Student: The target is a response regulatory domain-containing protein. Its site is a largely hydrophobic patch of helices and neighboring loops, with charged residues around the rim.

Target sequence: MSSSIEHKTKRLLVVDDEYFNFEMLKAALASKFDVSYADSGQSCLASAIASPPDIILLDVCMPGLDGYDTCRMLKHTPETKNIPVVMVSGLESPSEKQAGFDAGCNAYVVKPFSVGALLEEINTVF

Starting minibinder: PPDLLAGLSPGERRVDRRIARRLIRKARRKIRRLRRQPEAGSRKARKKIIFYEQFTNFLKLLL

Computed backbone of the complex, before any changes:
């Protein structure tokens, strides 16, 4: 009798308006995660409802719906409110970080970061 | 634009080395362009260069 239980690869959604940033993150994270992409806050919401990821990496500085607003909407939507959100941003002041936590993010990572530092922060939210 | 990560399937445990080499080359081109721009010394440009260099260094470990 073969085992039907396999370790399920966690799904990670990258939200960033710069496609090359997604390419780099997927290459760095693909060994640990099934990595998908949304190029805006709006497409993030649609994707997370249709196919809920296990974690969202959310860029803050996006045109249109920014990361703070996107995070607030995710946390107020029943289908997505329990998905951990790690914000990724070049905004590094204490007030900018606090705005991320006030919007409901579970962790906040300042650019530029190493892959190791990113993985550490991701692990804190599981 | 072509999806440079189109060889990766769900559940893959490592990056294809050809994809890593392509991304390293693309990052180096972006760094060169940032260094040649009139704004090359700006904080924004320097932060992008550092970000690309950190990922390039990580990708080299996969080769």
């Amino acid at each position: 009798m073969s085992s039907s239980i396999e370790h399920k690869t966690k799904r990670l959604l990258v939200v960033d308006d710069e496609y090359f940033n997604f390419e780099m993150l997927k290459a760095a994270l693909a060994s640990k995660f099934d990595v998908s992409y949304a190029d805006s806050g709006q497409s993030c919401l649609a994707s997370a409802i249709a196919s809920p990821p296990d974690i969202i990496l959310l860029d803050v500085c996006m045109p249109g719906l920014d990361g703070y607003d996107t995070c607030r909407m995710l946390k107020h939507t029943p289908e997505t409110k329990n998905i951990p959100v790690v914000m990724v941003s070049g905004l590094e002041s204490p007030s900018e970080k606090q705005a991320g936590f006030d919007a409901g993010c579970n962790a906040y990572v300042v650019k530029p970061f190493s892959v190791g530092a990113l993985l550490e922060e991701i692990n804190t939210v599981f | 634009p072509p999806d440079l990560l189109a060889g990766l399937s769900p559940g893959e445990r490592r990056v294809d080395r050809r994809i890593a080499r392509r991304l390293i080359r693309k990052a180096r081109r972006k760094i060169r362009r940032l260094r040649r721009q009139p704004e090359a010394g700006s904080r924004k440009a320097r932060k992008k260069i550092i970000f690309y260099e950190q990922f390039t260094n990580f990708l080299k470990l996969l080769l």

How do they meet?

Tutor: Every structure and effect here is predicted, and none comes from measurement. The binder's first helix covers target Phe20, while its second lays aromatic rings against target Met24, Ala28, Phe113 and Val115.

Student: With the start as the running best, what does K26F/Q54H/F55W do?

Tutor: The calculation strongly disfavors it. Binder Lys26 originally forms a salt bridge with target Glu23, Gln54 hydrogen-bonds to the backbone of target Phe113, and Phe55 sits amid the hydrophobic patch. The mutant has no reliable pose, and no single substitution can be blamed.

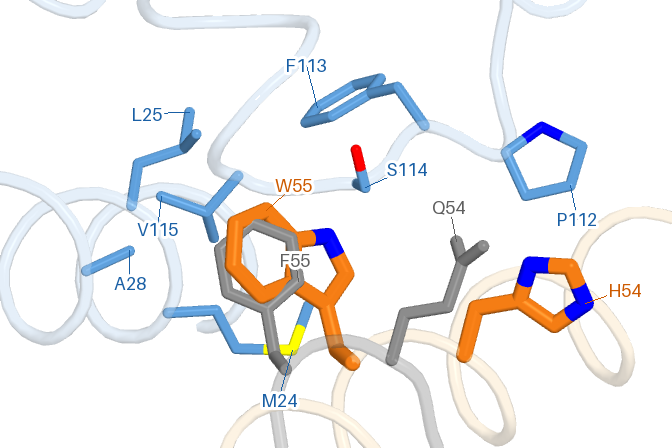
F55W and Q54H, old side chains gray and new orange, with target residues including Met24 and Phe113 in blue. Here and below, any dashes link polar atoms that lie close in one sampled model; the discussion ignores those that don't recur across predictions.

Student: And I50K?

Tutor: Predicted affinity is essentially unchanged. Lysine rests against target Pro112 as isoleucine does, perhaps using its hydrocarbon stem. The substitution is not kept.

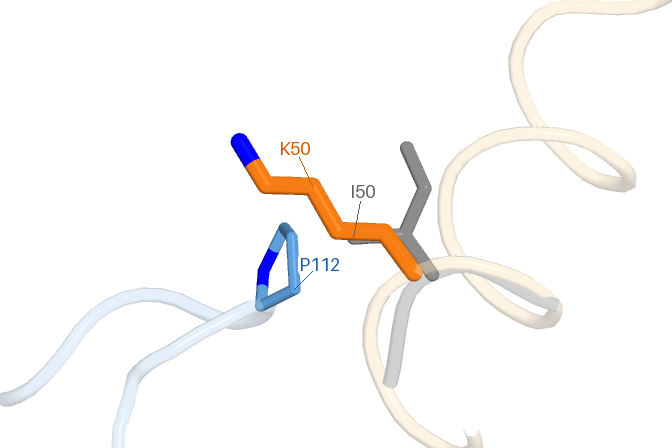
I50K beside target Pro112.

Student: What about G11S/L23G/Y52F?

Tutor: It is predicted to impair binding severely, leaving the placement uncertain. Glycine removes the binder's Leu23 side chain from target Phe20 and Glu23 and may loosen the first helix, though the other substitutions could contribute.

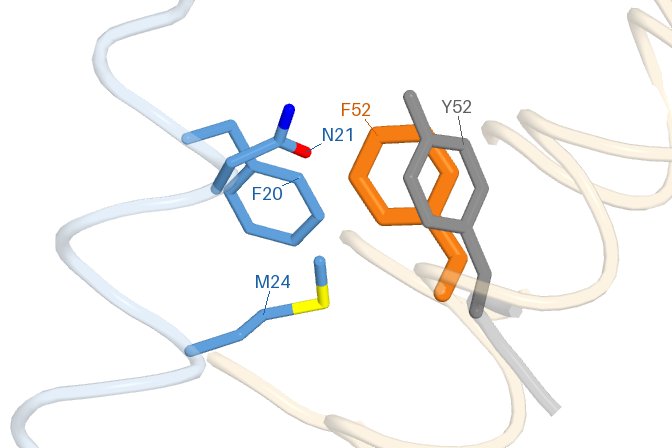
Y52F laid onto the earlier pose, with target Phe20, Asn21 and Met24.

Student: V15L, in the binder's loop?

Tutor: The calculation is indifferent. Either side chain touches target Ala27, so the extra carbon seems to add little, and valine stays.

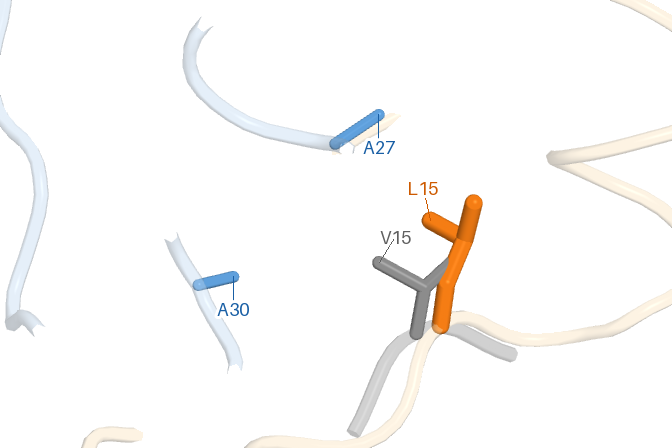
V15L near target Ala27 and Ala30.

Student: How does L59E fare?

Tutor: Predicted affinity is lower, with no dependable pose. Binder Leu59, in the second helix, only grazes target Ala27, but a carboxylate may be costly so near a nonpolar surface.

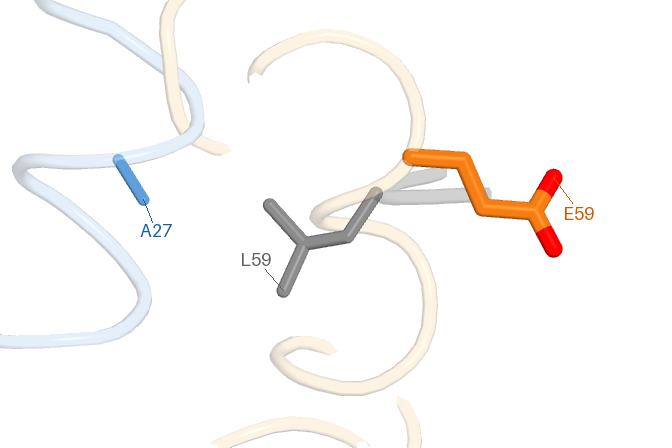
L59E laid onto the earlier pose, beside target Ala27.

Student: And F55Y?

Tutor: It is disfavored by the calculation. Binder Phe55 nestles among target Met24, Leu25, Ala28, Phe113 and Val115. The mutant cannot be placed with confidence; plausibly its hydroxyl would be buried without a hydrogen-bond partner.

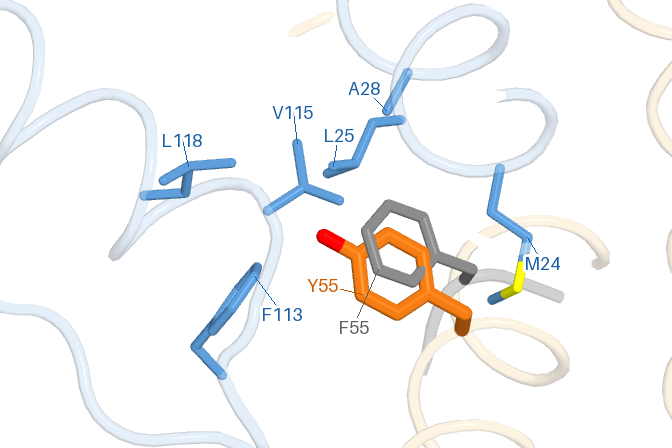
F55Y among target Met24, Leu25, Ala28, Phe113 and Val115.

Student: What happens with L23Q?

Tutor: Predicted affinity is far lower, and no clear binding mode remains. This isolates binder Leu23, suggesting that a polar amide cannot replace its nonpolar packing against target Phe20 and Glu23.

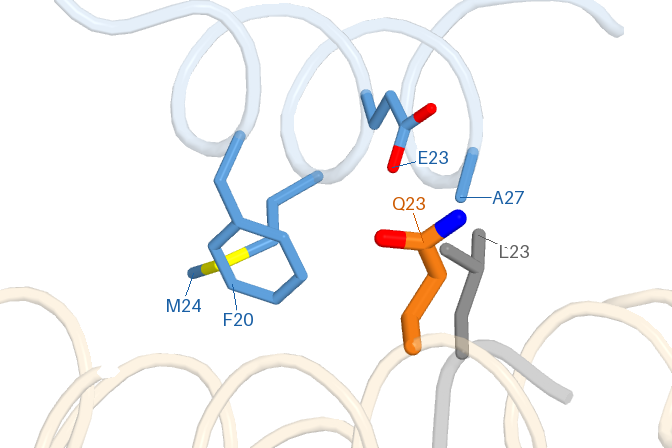
L23Q with target Phe20, Glu23, Met24 and Ala27.

Student: And F51A?

Tutor: It is predicted to impair binding greatly. Binder Phe51 spans target Met24, Pro112 and Phe113. A methyl group probably leaves that space empty, although the mutant's pose is unresolved.

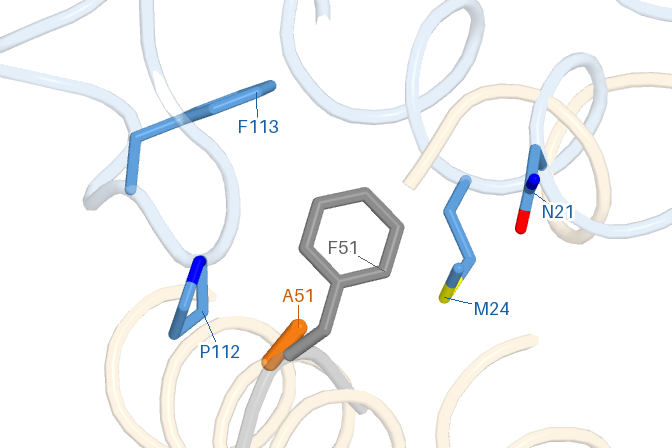
F51A laid onto the earlier pose, with target Met24, Pro112 and Phe113.

Student: What of L23H/R43E/Y52F?

Tutor: The calculation heavily disfavors it and finds no convincing arrangement. Binder Leu23 again turns polar, and Arg43, which pairs with target Glu92, reverses charge. Either could hurt, and the effect of Y52F cannot be separated.

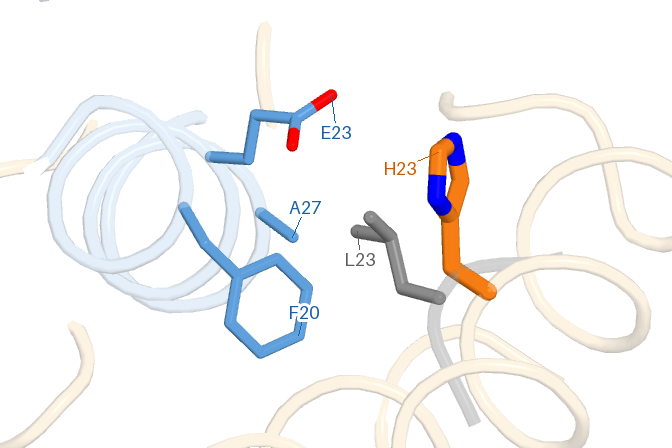
L23H laid onto the earlier pose, with target Phe20, Glu23 and Ala27.

Student: L4F/R43P/F55Q?

Tutor: Predicted affinity is much lower, and the pose is uncertain. Binder Leu4 originally contacts target Glu23. Proline removes the salt bridge to target Glu92 and may distort the second helix, while glutamine brings polarity to the hydrophobic patch. Any of the three may matter.

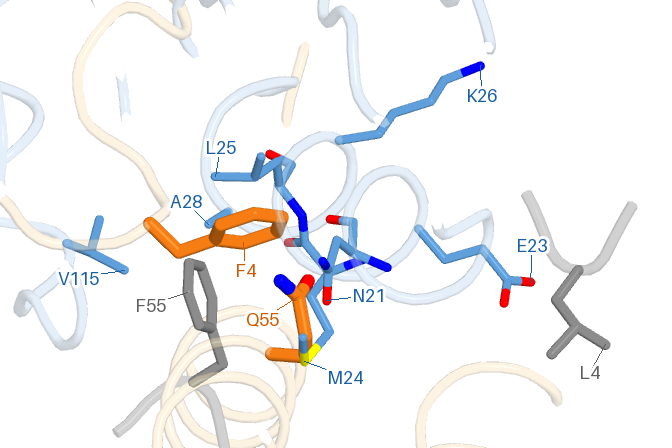
L4F and F55Q laid onto the earlier pose, with target Glu23, Met24 and Val115.

Student: And R13S/K30V/F55V?

Tutor: This mutant is predicted to impair binding, so the start remains the running best. Binder Arg13 hardly reaches the target, Lys30 lies against target Phe20, and valine is probably too small to replace Phe55. No trustworthy pose shows the new contacts.

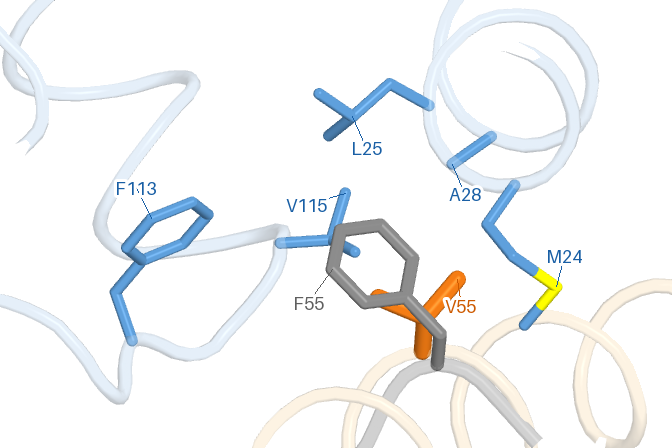
F55V among target Met24, Leu25, Ala28, Phe113 and Val115.

Student: What does G11E do?

Tutor: Predicted affinity is much higher, making this the running best. Like the glycine, binder Glu11 scarcely meets the target. Its neighbor Glu12, however, gains a salt bridge to target Lys32 and packing against target Leu119, while binder Leu4 and Leu5 lose packing against target Glu23. Replacing a flexible glycine may favor a different loop shape.

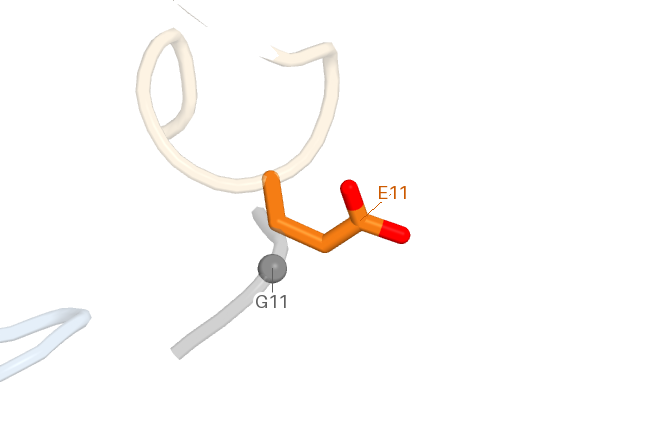
G11E, with the old binder laid onto the new pose and no target residue close enough to draw.

Student: On that background, I31V?

Tutor: Predicted binding stays about level, and isoleucine is retained. Neither side chain contacts the target steadily, and a new salt bridge from binder Arg22 to target Glu23 brings no evident benefit.

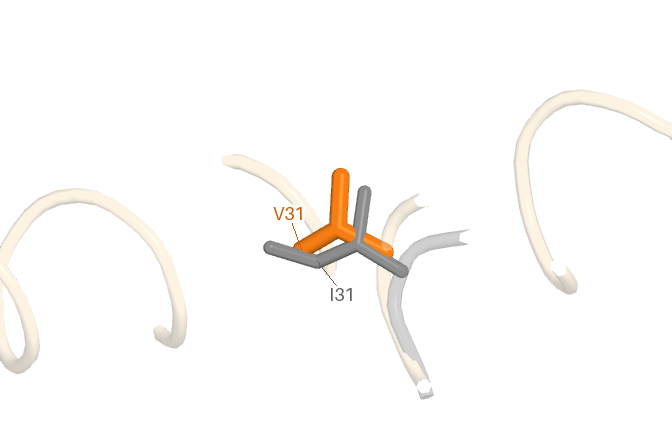
I31V, with no target residue close enough to draw.

Student: And V15I?

Tutor: The calculation has no real preference, so valine stays. Both residues merely brush target Ala27, which may explain why their size matters little.

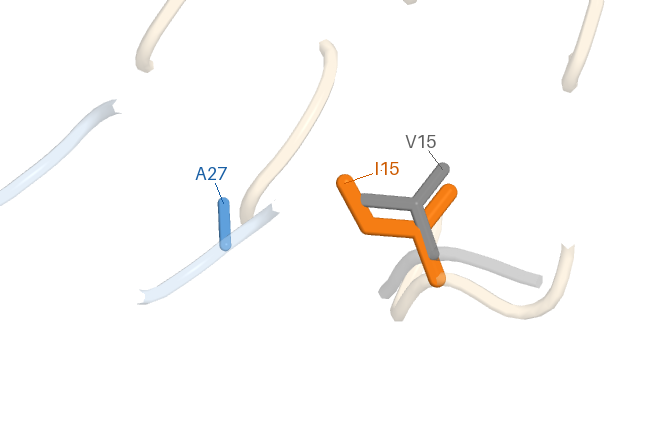
V15I beside target Ala27.

Student: How about F51W/F55W/L59F?

Tutor: It is predicted to improve binding greatly and becomes the running best. Binder Trp51 keeps target Lys111, Pro112 and Phe113, gives up Met24, and adds a hydrogen bond to target Asn21, which phenylalanine's ring cannot supply. Binder Trp55 reaches target Leu25 and Val115 as well as Met24 and Ala28. Binder Phe59 meets target Met24 and Ala27, where leucine has no steady contact.

Elsewhere, binder Tyr52 gains a hydrogen bond to target Glu18, while salt bridges to target Glu18 and Glu92 disappear. Larger rings seem to fill the patch better, but the credit belongs to the set: F55W also appears in the disfavored K26F/Q54H/F55W.

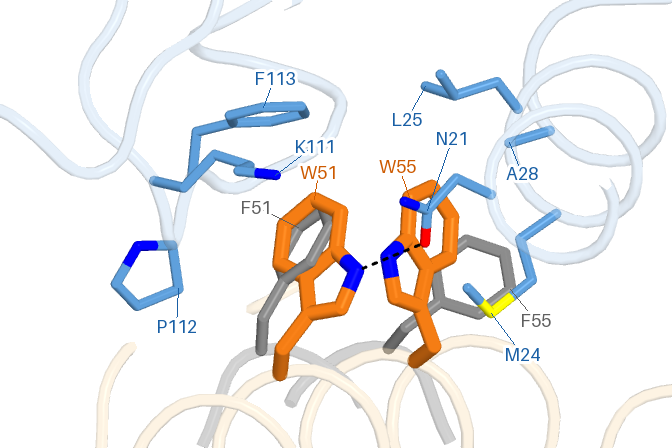
F51W and F55W with target Asn21, Met24, Leu25, Ala28 and Lys111 to Phe113.

Student: What comes of E11Y/E12Y/R22K?

Tutor: Predicted affinity is far lower. Binder Tyr11 leans on target Lys32, but Tyr12 loses glutamate's salt bridge to that lysine and its contact with target Leu119. Binder position 22 has no steady contact either way. The lost charge pair is a plausible cause, though not an isolated one.

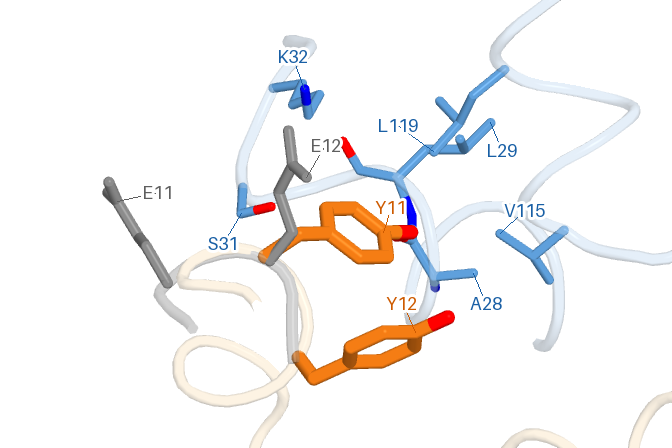
E12Y and E11Y near target Ser31, Lys32 and Leu119, with the old binder laid onto the new pose.

Student: And L4R/E12G/W51M?

Tutor: The calculation disfavors it. Binder Met51 still touches target Pro112 and Phe113 but loses Asn21 and Lys111. In the binder's loop, Arg4 and Gly12 make no steady contact, and Leu8 and Val15 lose their packing. A restored salt bridge from binder Lys47 to target Glu92 apparently cannot compensate.

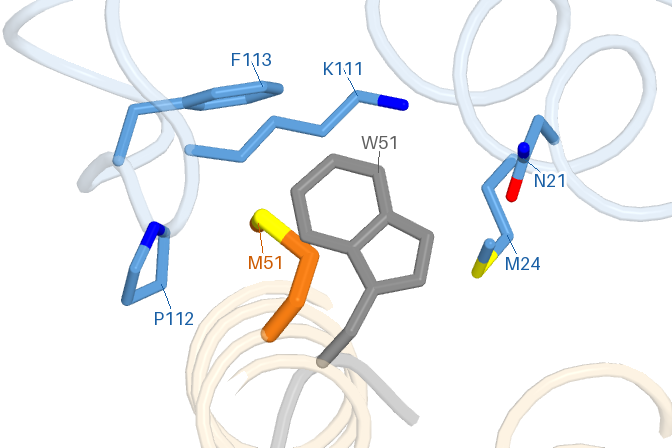
W51M with target Asn21, Met24 and Lys111 to Phe113.

Student: What about E11A/I50V/F58D?

Tutor: It is predicted to impair binding sharply. Binder Phe58 covers target Ala28 and Val115, whereas aspartate, short and charged, holds neither. The other two positions make little direct contact, but replacing binder Glu11 could also unsettle the loop.

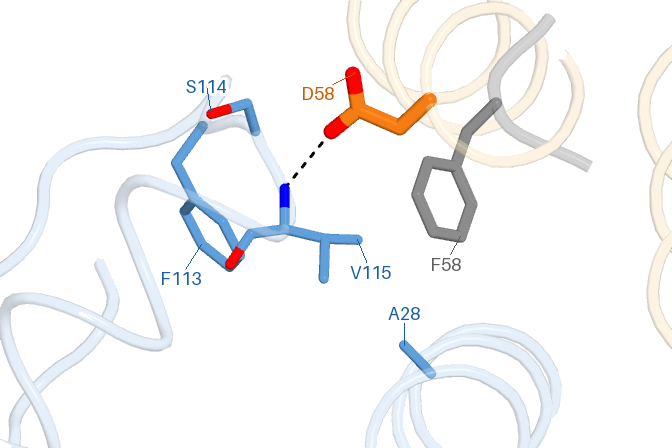
F58D near target Ala28, Phe113, Ser114 and Val115.

Student: Which design is best overall?

Tutor: The one carrying G11E/F51W/F55W/L59F, with a confidently modelled interface and much higher predicted affinity than the start.

Final sequence: PPDLLAGLSPEERRVDRRIARRLIRKARRKIRRLRRQPEAGSRKARKKIIWYEQWTNFFKLLL

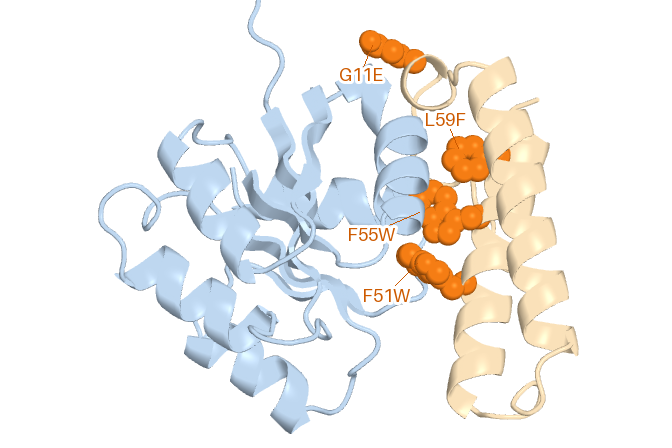
The final complex, target pale blue and binder pale orange, with side chains that differ from the start as orange spheres.

Student: So what does this target want from a binder?

Tutor: The predictions favor a broad aromatic face on the binder's second helix: Trp51, Trp55 and Phe59 together, alongside Tyr52 and Phe58. These cover the target's patch around Met24, Ala28, Phe113 and Val115, with hydrogen bonds to its Asn21 and Glu18. They also favor nonpolar binder Leu23 against target Phe20, and a loop carrying Glu11 and Glu12, the latter paired with target Lys32.

Binder positions 15, 31 and 50 tolerate the single substitutions tried, without gain. The predictions argue against shrinking the central rings, placing polar or charged groups at binder positions 23, 55 and 59, and probably 58, or giving up the loop's salt bridge.